Side-chain requirements of a minibinder for a DUF960 domain-containing protein

The starting design is a 94-residue minibinder with no reliably predicted position on its target, a DUF960 domain-containing protein. Structures and binding outcomes alike are in silico predictions, reflecting a model's assessment of the interface rather than any measurement.

Target sequence: MFHDPQYMTTKFINKIPYLIQLLLFQMIDSLKIKSDVDYLQIFILSVETHDGKTFQKIVHSQEQPPKSKTYLIPYPSPVTAKVYTIDDKDHYTFLLAEEY

Starting binder sequence: DEELSFFDKEENEKLYEGFQELKDLIEKKPGLGEEKAQAIAVLIFIALEELGEAGFSEEEVLELLIDSFEKRKSIEGGKDLVDFLKEFKKEIFN

A model of the two together, with the target as the first chain:
């Protein structure tokens, strides 16, 4: 699952900063060597502040089987968004959850 | 089954210090700027965490990261990222 080509919607590209896009691409790439991967991958992006420093929080999850991994990344310009990555067998796509 | 794979409260200071040293090293490269240097440091740091737990060496992690993003040279910033990672690996391990 999640084999090239990779597509991205215009709304995803415009909403998600380029660093965050690259992180999501890397997290999907890590799935290519794992078992029990769902066709729908979910990324919940939020902002946290600790001791005056800002962080990008990313919760990467799937529903079947349920798995979740949380990243707390020091970053000066974090965003709030919900992203889906969907495998369609001959391609996969990054999009905002609102587009689904 | 939530997992804090990158930072927990007790390890945040150690990881943050390592991240800052890496970021400072990358910022020494002319023409990058602070935001791009931070981006590269985050990518390397996450890859080191994910693949280091699987037993890959630091050099092997950089090689895998370079290979992964060579497929993405056409994405904005992708060529610059690949070029930087190749030079950075050469500086650190040669």
């Amino acid at each position: 699952m999640f084999h090239d080509p990779q597509y991205m919607t215009t709304k995803f590209i415009n909403k998600i900063p380029y660093l965050i896009q690259l992180l999501l691409f890397q997290m999907i790439d890590s799935l290519k060597i794992k078992s029990d991967v769902d066709y729908l991958q979910i990324f919940i992006l939020s902002v946290e502040t600790h001791d005056g420093k800002t962080f990008q929080k990313i919760v990467h999850s799937q529903e079947q089987p349920p798995k979740s991994k949380t990243y707390l990344i020091p970053y000066p310009s974090p965003v709030t968004a919900k992203v889906y990555t969907i495998d369609d067998k001959d391609h996969y796509t990054f999009l905002l959850a609102e587009e689904y | 089954d939530e997992e804090l794979s990158f930072f927990d409260k007790e390890e945040n200071e150690k990881l943050y210090e390592g991240f800052q040293e890496l970021k400072d090293l990358i910022e020494k490269k002319p023409g990058l700027g602070e935001e791009k240097a931070q981006a590269i440091a985050v990518l390397i740091f996450i890859a080191l965490e994910e693949l280091g737990e699987a037993g890959f060496s630091e050099e092997e992690v950089l090689e895998l990261l370079i290979d992964s993003f060579e497929k993405r040279k056409s994405i904005e910033g992708g060529k610059d990222l690949v070029d930087f990672l190749k030079e950075f690996k050469k500086e650190i391990f040669n």

Each design is made from, and compared with, the best so far, termed the current lead. Residues belong to the binder unless assigned to the target.

(1) Evaluating Y16->D + S68->Y suggests poorer predicted binding. Helix 1 exchanges an aromatic ring for a carboxylate, while helix 3 gains a bulky ring. Neither design docks reliably, so contacts cannot explain the difference, and the starting design remains the lead.

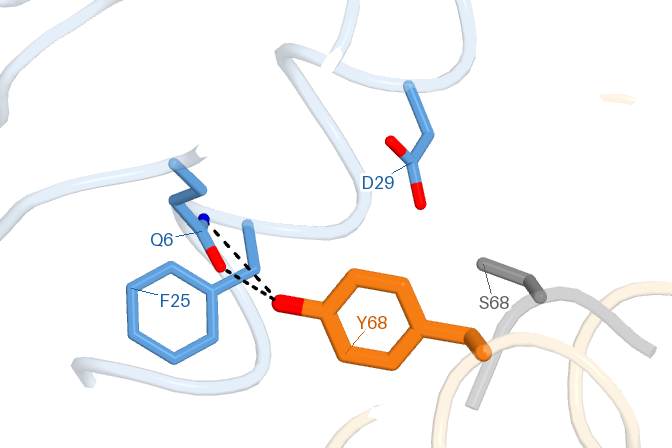
S68->Y with target Q6, F25 and D29; in close-ups the old side chain is gray, the new one orange and target residues blue. Here and below, any dashes link polar atoms that lie close in one sampled model; the text counts only contacts that most of the models share.

(2) The N12->P + A39->E + I75->V + G78->A variant shows far better predicted binding and becomes the current lead. The binder now takes a defined position, with E39 of helix 2 against target L19 and loop residue V75 against target F25. P12 in helix 1 and A78 in helix 4 make no persistent contact. They may stabilize the fold by restricting the backbone, but no single mutation can be credited.

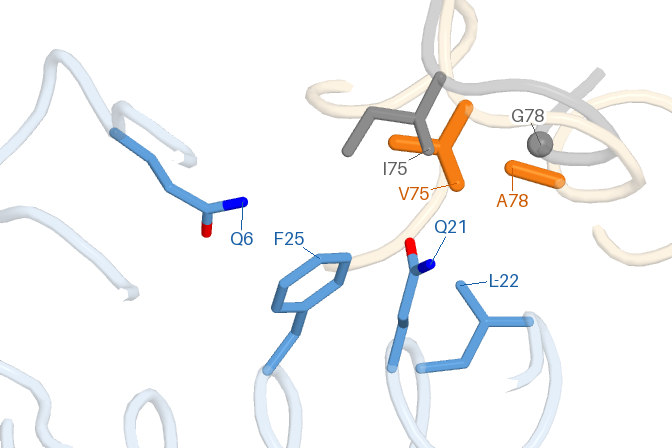
I75->V + G78->A with target Q6, Q21, L22 and F25.

(3) Versus the current lead, L4->M + F6->M + E50->V + R72->N is predicted to be much the weaker binder. In helix 2, V50 retains contact with target Y71 but forfeits the hydrogen bond to it and the salt bridges to target K34 and K69. Loop residue N72 loses arginine's bridge to target D29. The N-terminal methionines largely release target residues T70 to P74, and the binder shifts.

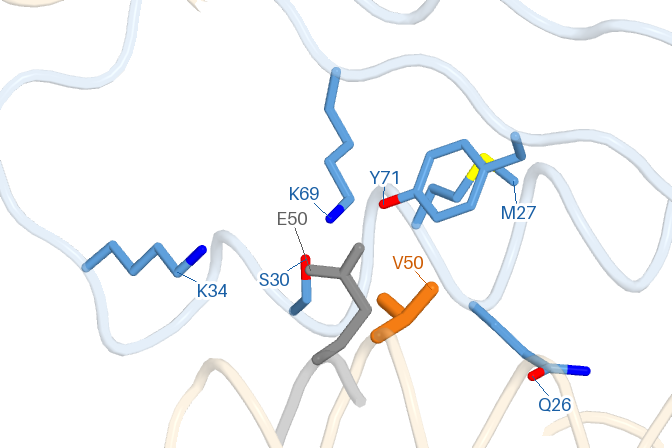
E50->V with target M27, K34, K69 and Y71.

(4) In summary, E3->M + F7->M + E50->R + L65->G is a large predicted setback, leaving no dependable docking. R50 puts a positive charge where glutamate paired with target K34 and K69, so repulsion is plausible. However, G65 also removes a helix 3 side chain that met target Q26, and M7 replaces a ring that rested on target F55.

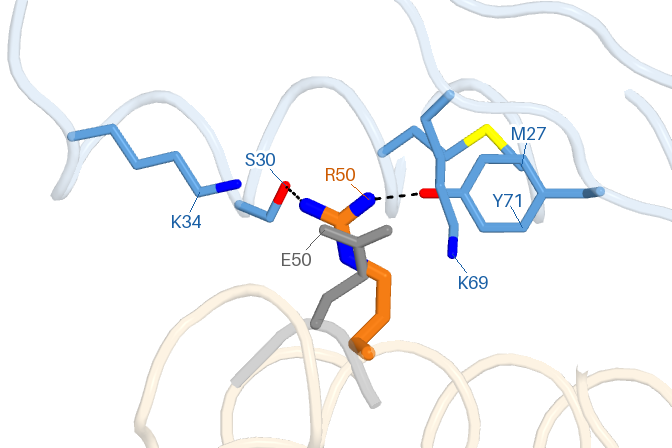
E50->R with target S30, K34, K69 and Y71.

(5) I would judge D1->L + E3->K + Q38->K + F56->Y a large loss for predicted binding. The binder can no longer be placed with confidence. In the lead, Q38 of helix 2 hydrogen-bonds to the backbone of target P74, whereas the three loop residues only graze the target. Losing that bond, or bringing K3 near target K69, may contribute.

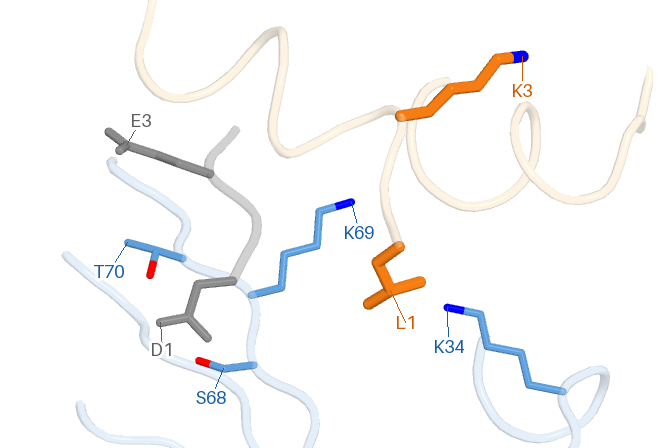
D1->L + E3->K, laid onto the earlier design's pose, with target K34, S68, K69 and T70.

(6) Consider F6->V + A47->L + E49->D + E53->Y, which greatly harms predicted binding and leaves the docking unresolved. Valine probably cannot span target L72, I73 and P74 as F6 does, and the shorter D49 may fall short of its salt-bridge partner, target K69. The other two helix 2 mutations add bulk where contact was marginal.

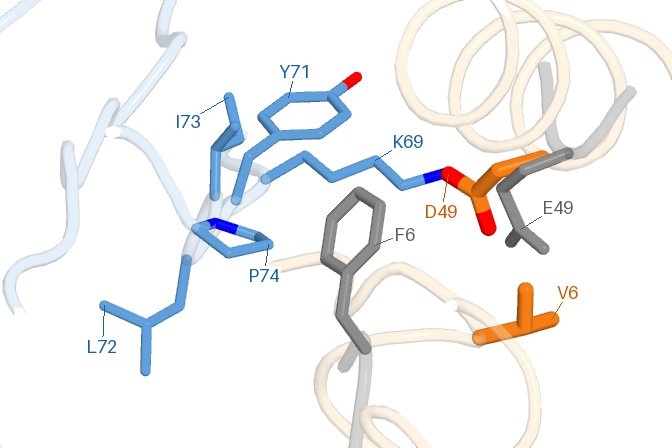
F6->V + E49->D, laid onto the earlier design's pose, with target K69, L72, I73 and P74.

(7) Evaluating V42->I + L51->Y suggests better predicted binding, and both helix 2 mutations are carried forward. I42 keeps valine's contacts with target L23 and I73 while adding a carbon, and Y51 lies against target S30 and I33, which leucine scarcely reached. Fuller packing is a likely explanation. Elsewhere, E50 settles against target S30, and E76 gains a backbone hydrogen bond with target Y18.

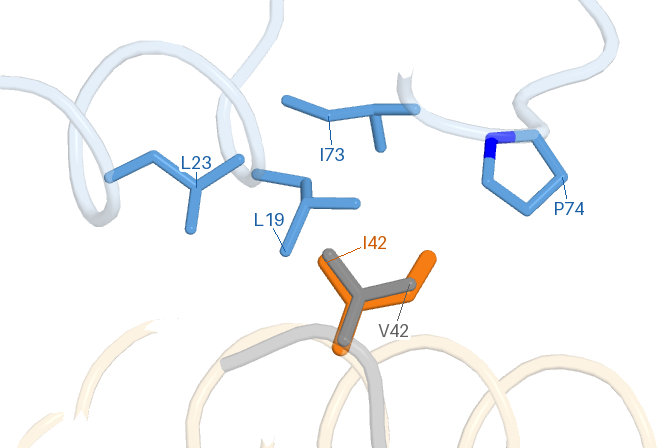
V42->I with target L19, L23, I73 and P74.

(8) The D1->V + R72->D variant shows far poorer predicted binding. R72 hydrogen-bonds to target Q6 and Y92, lies on target F25 and pairs with target D29. Aspartate keeps only the contact with the ring and presents a like charge to the target's carboxylate. Salt bridges from K71 to target D4 and D29 also disappear. Because D1 hardly engages the target, position 72 is the likelier cause.

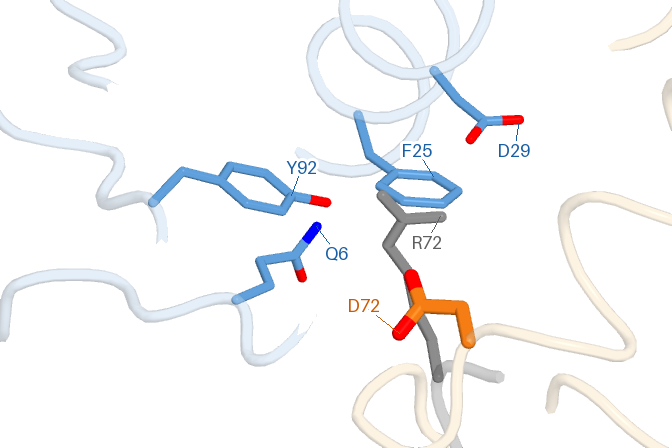
R72->D with target Q6, F25, D29 and Y92.

(9) Versus the current lead, S5->Y + E49->V + F69->V + R72->H is expected to be the weaker binder. Polar links are lost at separate sites: Y5 lacks the backbone hydrogen bond to target T70, V49 the salt bridge to target K69, and H72 the bonds to target D29 and Y92. V69 still meets target L22. New packing, including H72 against target M8, apparently does not compensate.

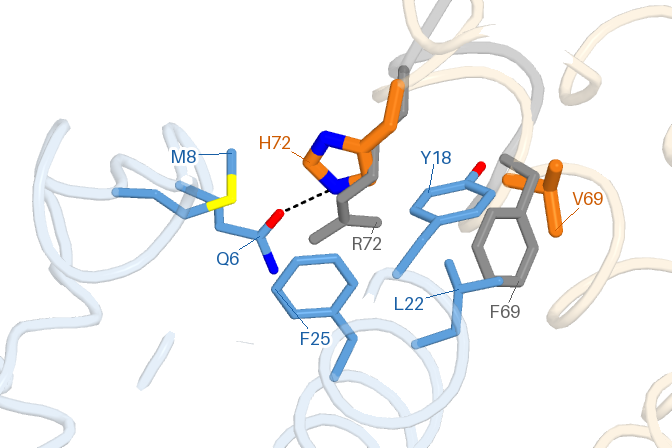
R72->H + F69->V, the old binder laid onto the new pose, with target Q6, M8, L22 and F25.

(10) Overall, E3->A + F69->W + A78->G is a predicted setback. In helix 3, W69 keeps contact with target L22, reaches target F25 and hydrogen-bonds to target Q26. Yet the binder shifts, V75 leaves target F25, and A3 loses the backbone pairing with target S68 and T70. A richer set of contacts at one residue need not improve the whole interface.

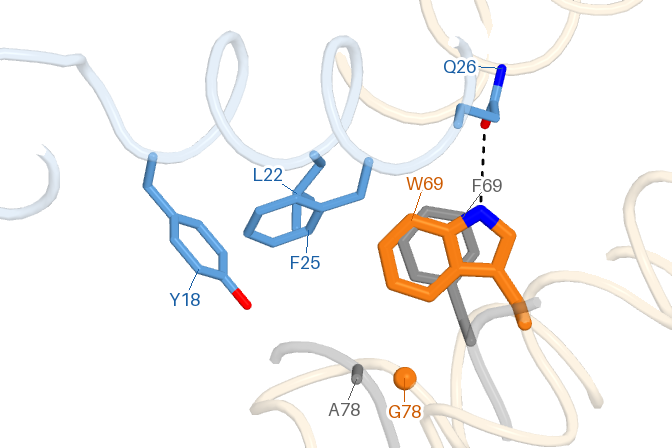
F69->W + A78->G with target Y18, L22, F25 and Q26.

(11) I would call F19->V + R72->H a large loss for modelled binding. H72 hydrogen-bonds to target Q6 and D29, but histidine is shorter than arginine and mostly neutral, and both the salt bridge and the bond to target Y92 are lost. V19 actually gains contact with target P74, although its smaller size might weaken the packing of helix 1 within the binder.

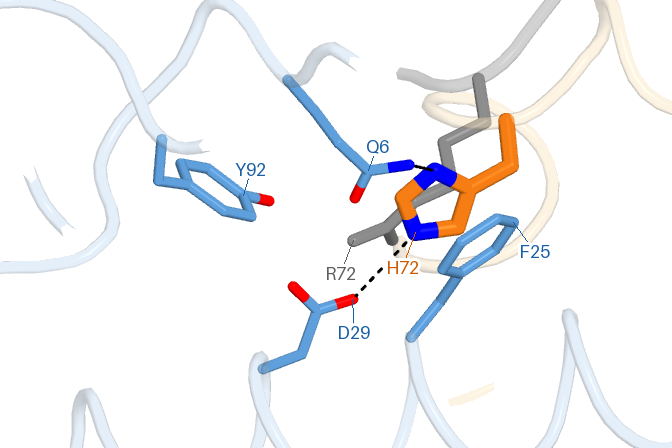
R72->H with target Q6, F25, D29 and Y92.

(12) Consider next S5->V + Y51->P + R72->M + L81->I, which severely reduces predicted binding and yields no reliable placement. Proline removes the ring that covered target S30 and I33 and probably distorts helix 2. Methionine resembles the aliphatic stem of R72 but cannot reproduce its polar bonds to target Q6, D29 and Y92.

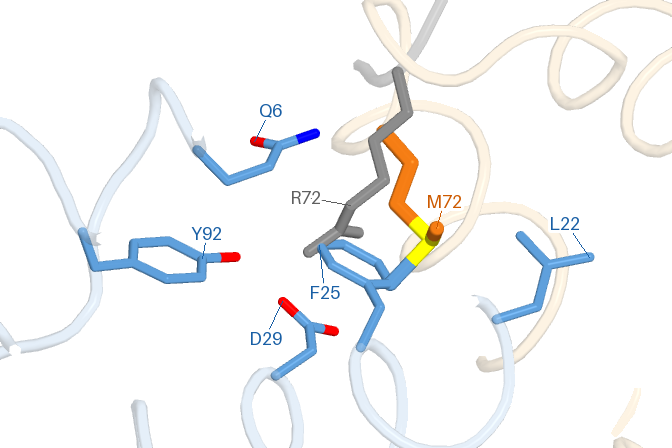
R72->M with target Q6, L22, F25, D29 and Y92.

(13) Evaluating E2->N + E3->N + R72->H suggests far poorer predicted binding. Neither asparagine holds the target, whereas the glutamate residues together hydrogen-bonded to its strand at S68 and T70. H72 again reduces the salt bridge with target D29 to a hydrogen bond, and here it also leaves target F25. Both regions may contribute.

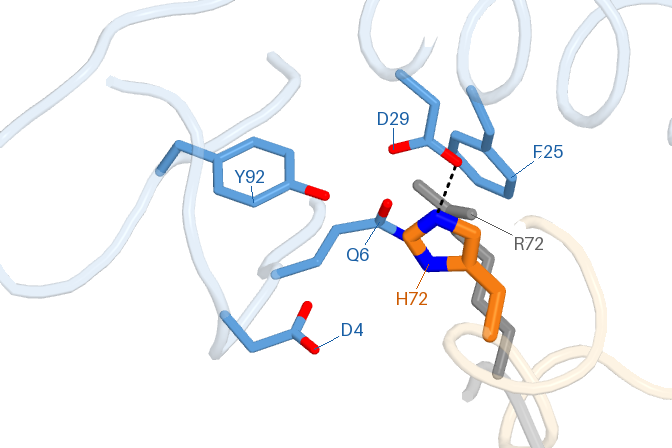
R72->H with target D4, Q6, F25, D29 and Y92.

(14) The L15->I + E21->S + S68->N variant shows better predicted binding and becomes the current lead. I15 in helix 1 gains contact with target L72, while F7 reaches target Y71 and L72 and P12 reaches target H50. N68 touches target D29 without serine's hydrogen bond, and S21 has no lasting contact. Broader coverage of the target's strands may explain the gain, which comes despite K71 losing its salt bridges.

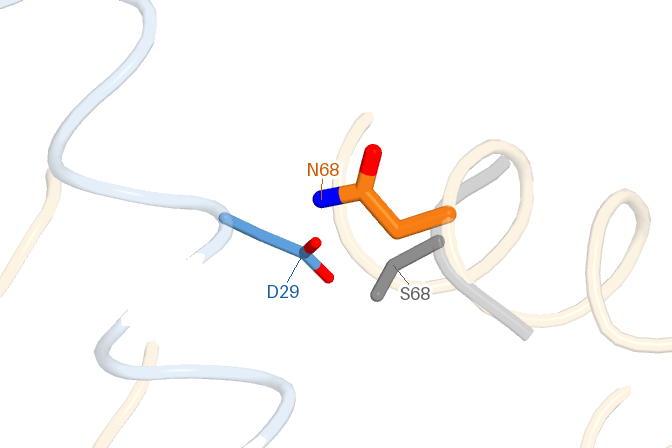
S68->N with target D29.

(15) Versus the current lead, E2->H + E39->F + L43->K is predicted to bind far more weakly, with no trustworthy docking. L43 of helix 2 sits among target L19, L22 and L23, where burying a lysine charge should be costly. The bulky F39 might also fit poorly beside target L19, whereas E2 had little contact to lose.

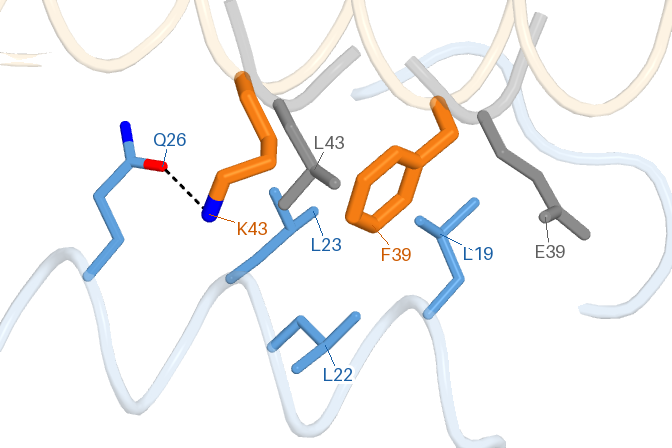
L43->K + E39->F with target L19, L22, L23 and Q26.

(16) In sum, E50->I + R72->H + K89->H is a predicted setback. I50 makes nonpolar contact with target Q26, M27 and Y71, but gives up hydrogen bonds to target S30 and Y71 and salt bridges to target K34 and K69. H72 loses the bond to target Q6 and the charge pairing with target D29. Position 89 in helix 4 remains unengaged.

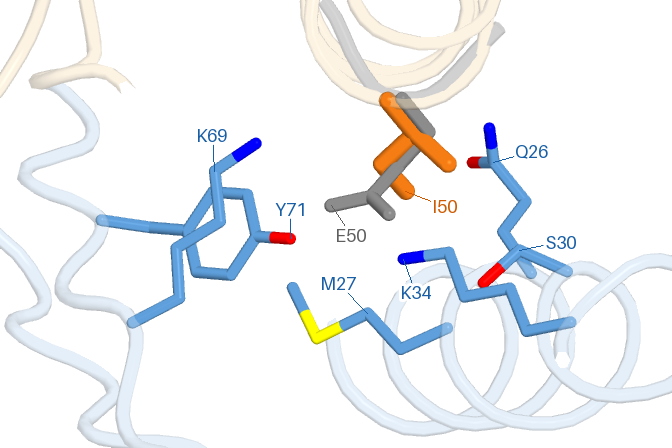
E50->I with target Q26, M27, S30, K34, K69 and Y71.

(17) I would call I42->K + L43->I roughly neutral for predicted binding, so the lead is retained. I43 preserves contact with target L19, L22 and L23, though not the backbone hydrogen bond with target Q26. K42 leaves target L23 but lies along target L19, I73 and Y75, presumably using its aliphatic stem while its charge stays exposed.

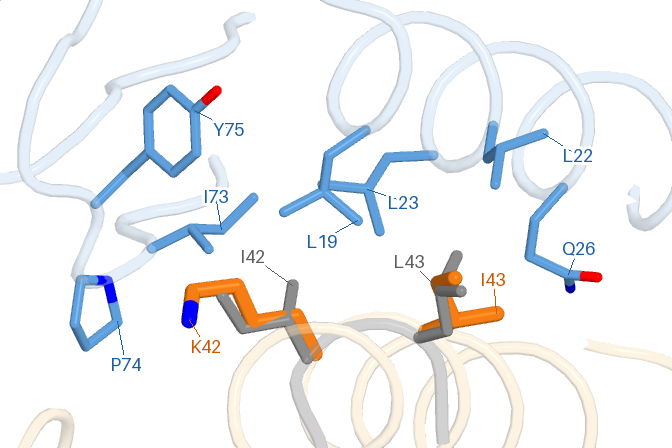
I42->K + L43->I with target L19, L22, L23, Q26, I73 and Y75.

The best design overall is design 14, which has a confidently modelled interface and far better predicted binding than the start. It carries N12->P + L15->I + E21->S + A39->E + V42->I + L51->Y + S68->N + I75->V + G78->A.

Final binder sequence: DEELSFFDKEEPEKIYEGFQSLKDLIEKKPGLGEEKAQEIAILIFIALEEYGEAGFSEEEVLELLIDNFEKRKSVEGAKDLVDFLKEFKKEIFN

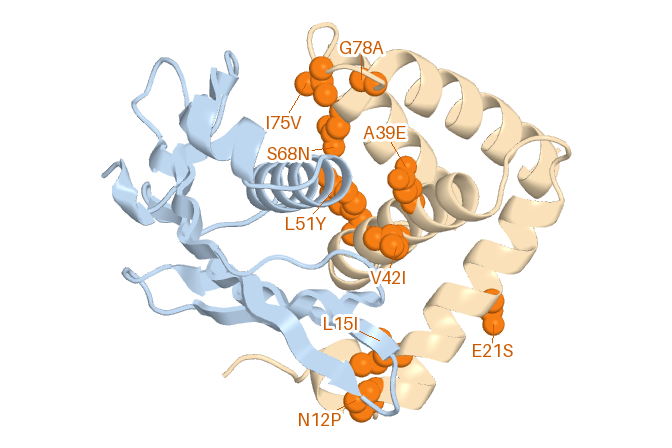
The final complex, with the target pale blue, the binder pale orange and side chains that differ from the start as orange spheres.

The predictions favor a hydrophobic center on helix 2, where I42, L43 and I46 cover target L19, L22, L23, Y71 and I73. Position 43 appears to need an aliphatic side chain, whereas position 42 tolerates lysine, at least alongside I43. Around this center, nonpolar and aromatic residues extend the surface: F7, P12, I15, Y16 and F19 on the target's strands, Y51 on target S30 and I33, and F69 and V75 on target L22 and F25, respectively.

They also favor complementary charges: glutamate at 50 for target K34 and K69, supported by E49 and E53, and arginine at 72, which serves target Q6, F25 and D29 at once. Every design replacing E50 or R72 fares worse, although always with other mutations present. On the same qualified evidence, the predictions argue against a charge at 43, proline or glycine at helical contact positions, and mutations that detach the N-terminal loop from the target's strand.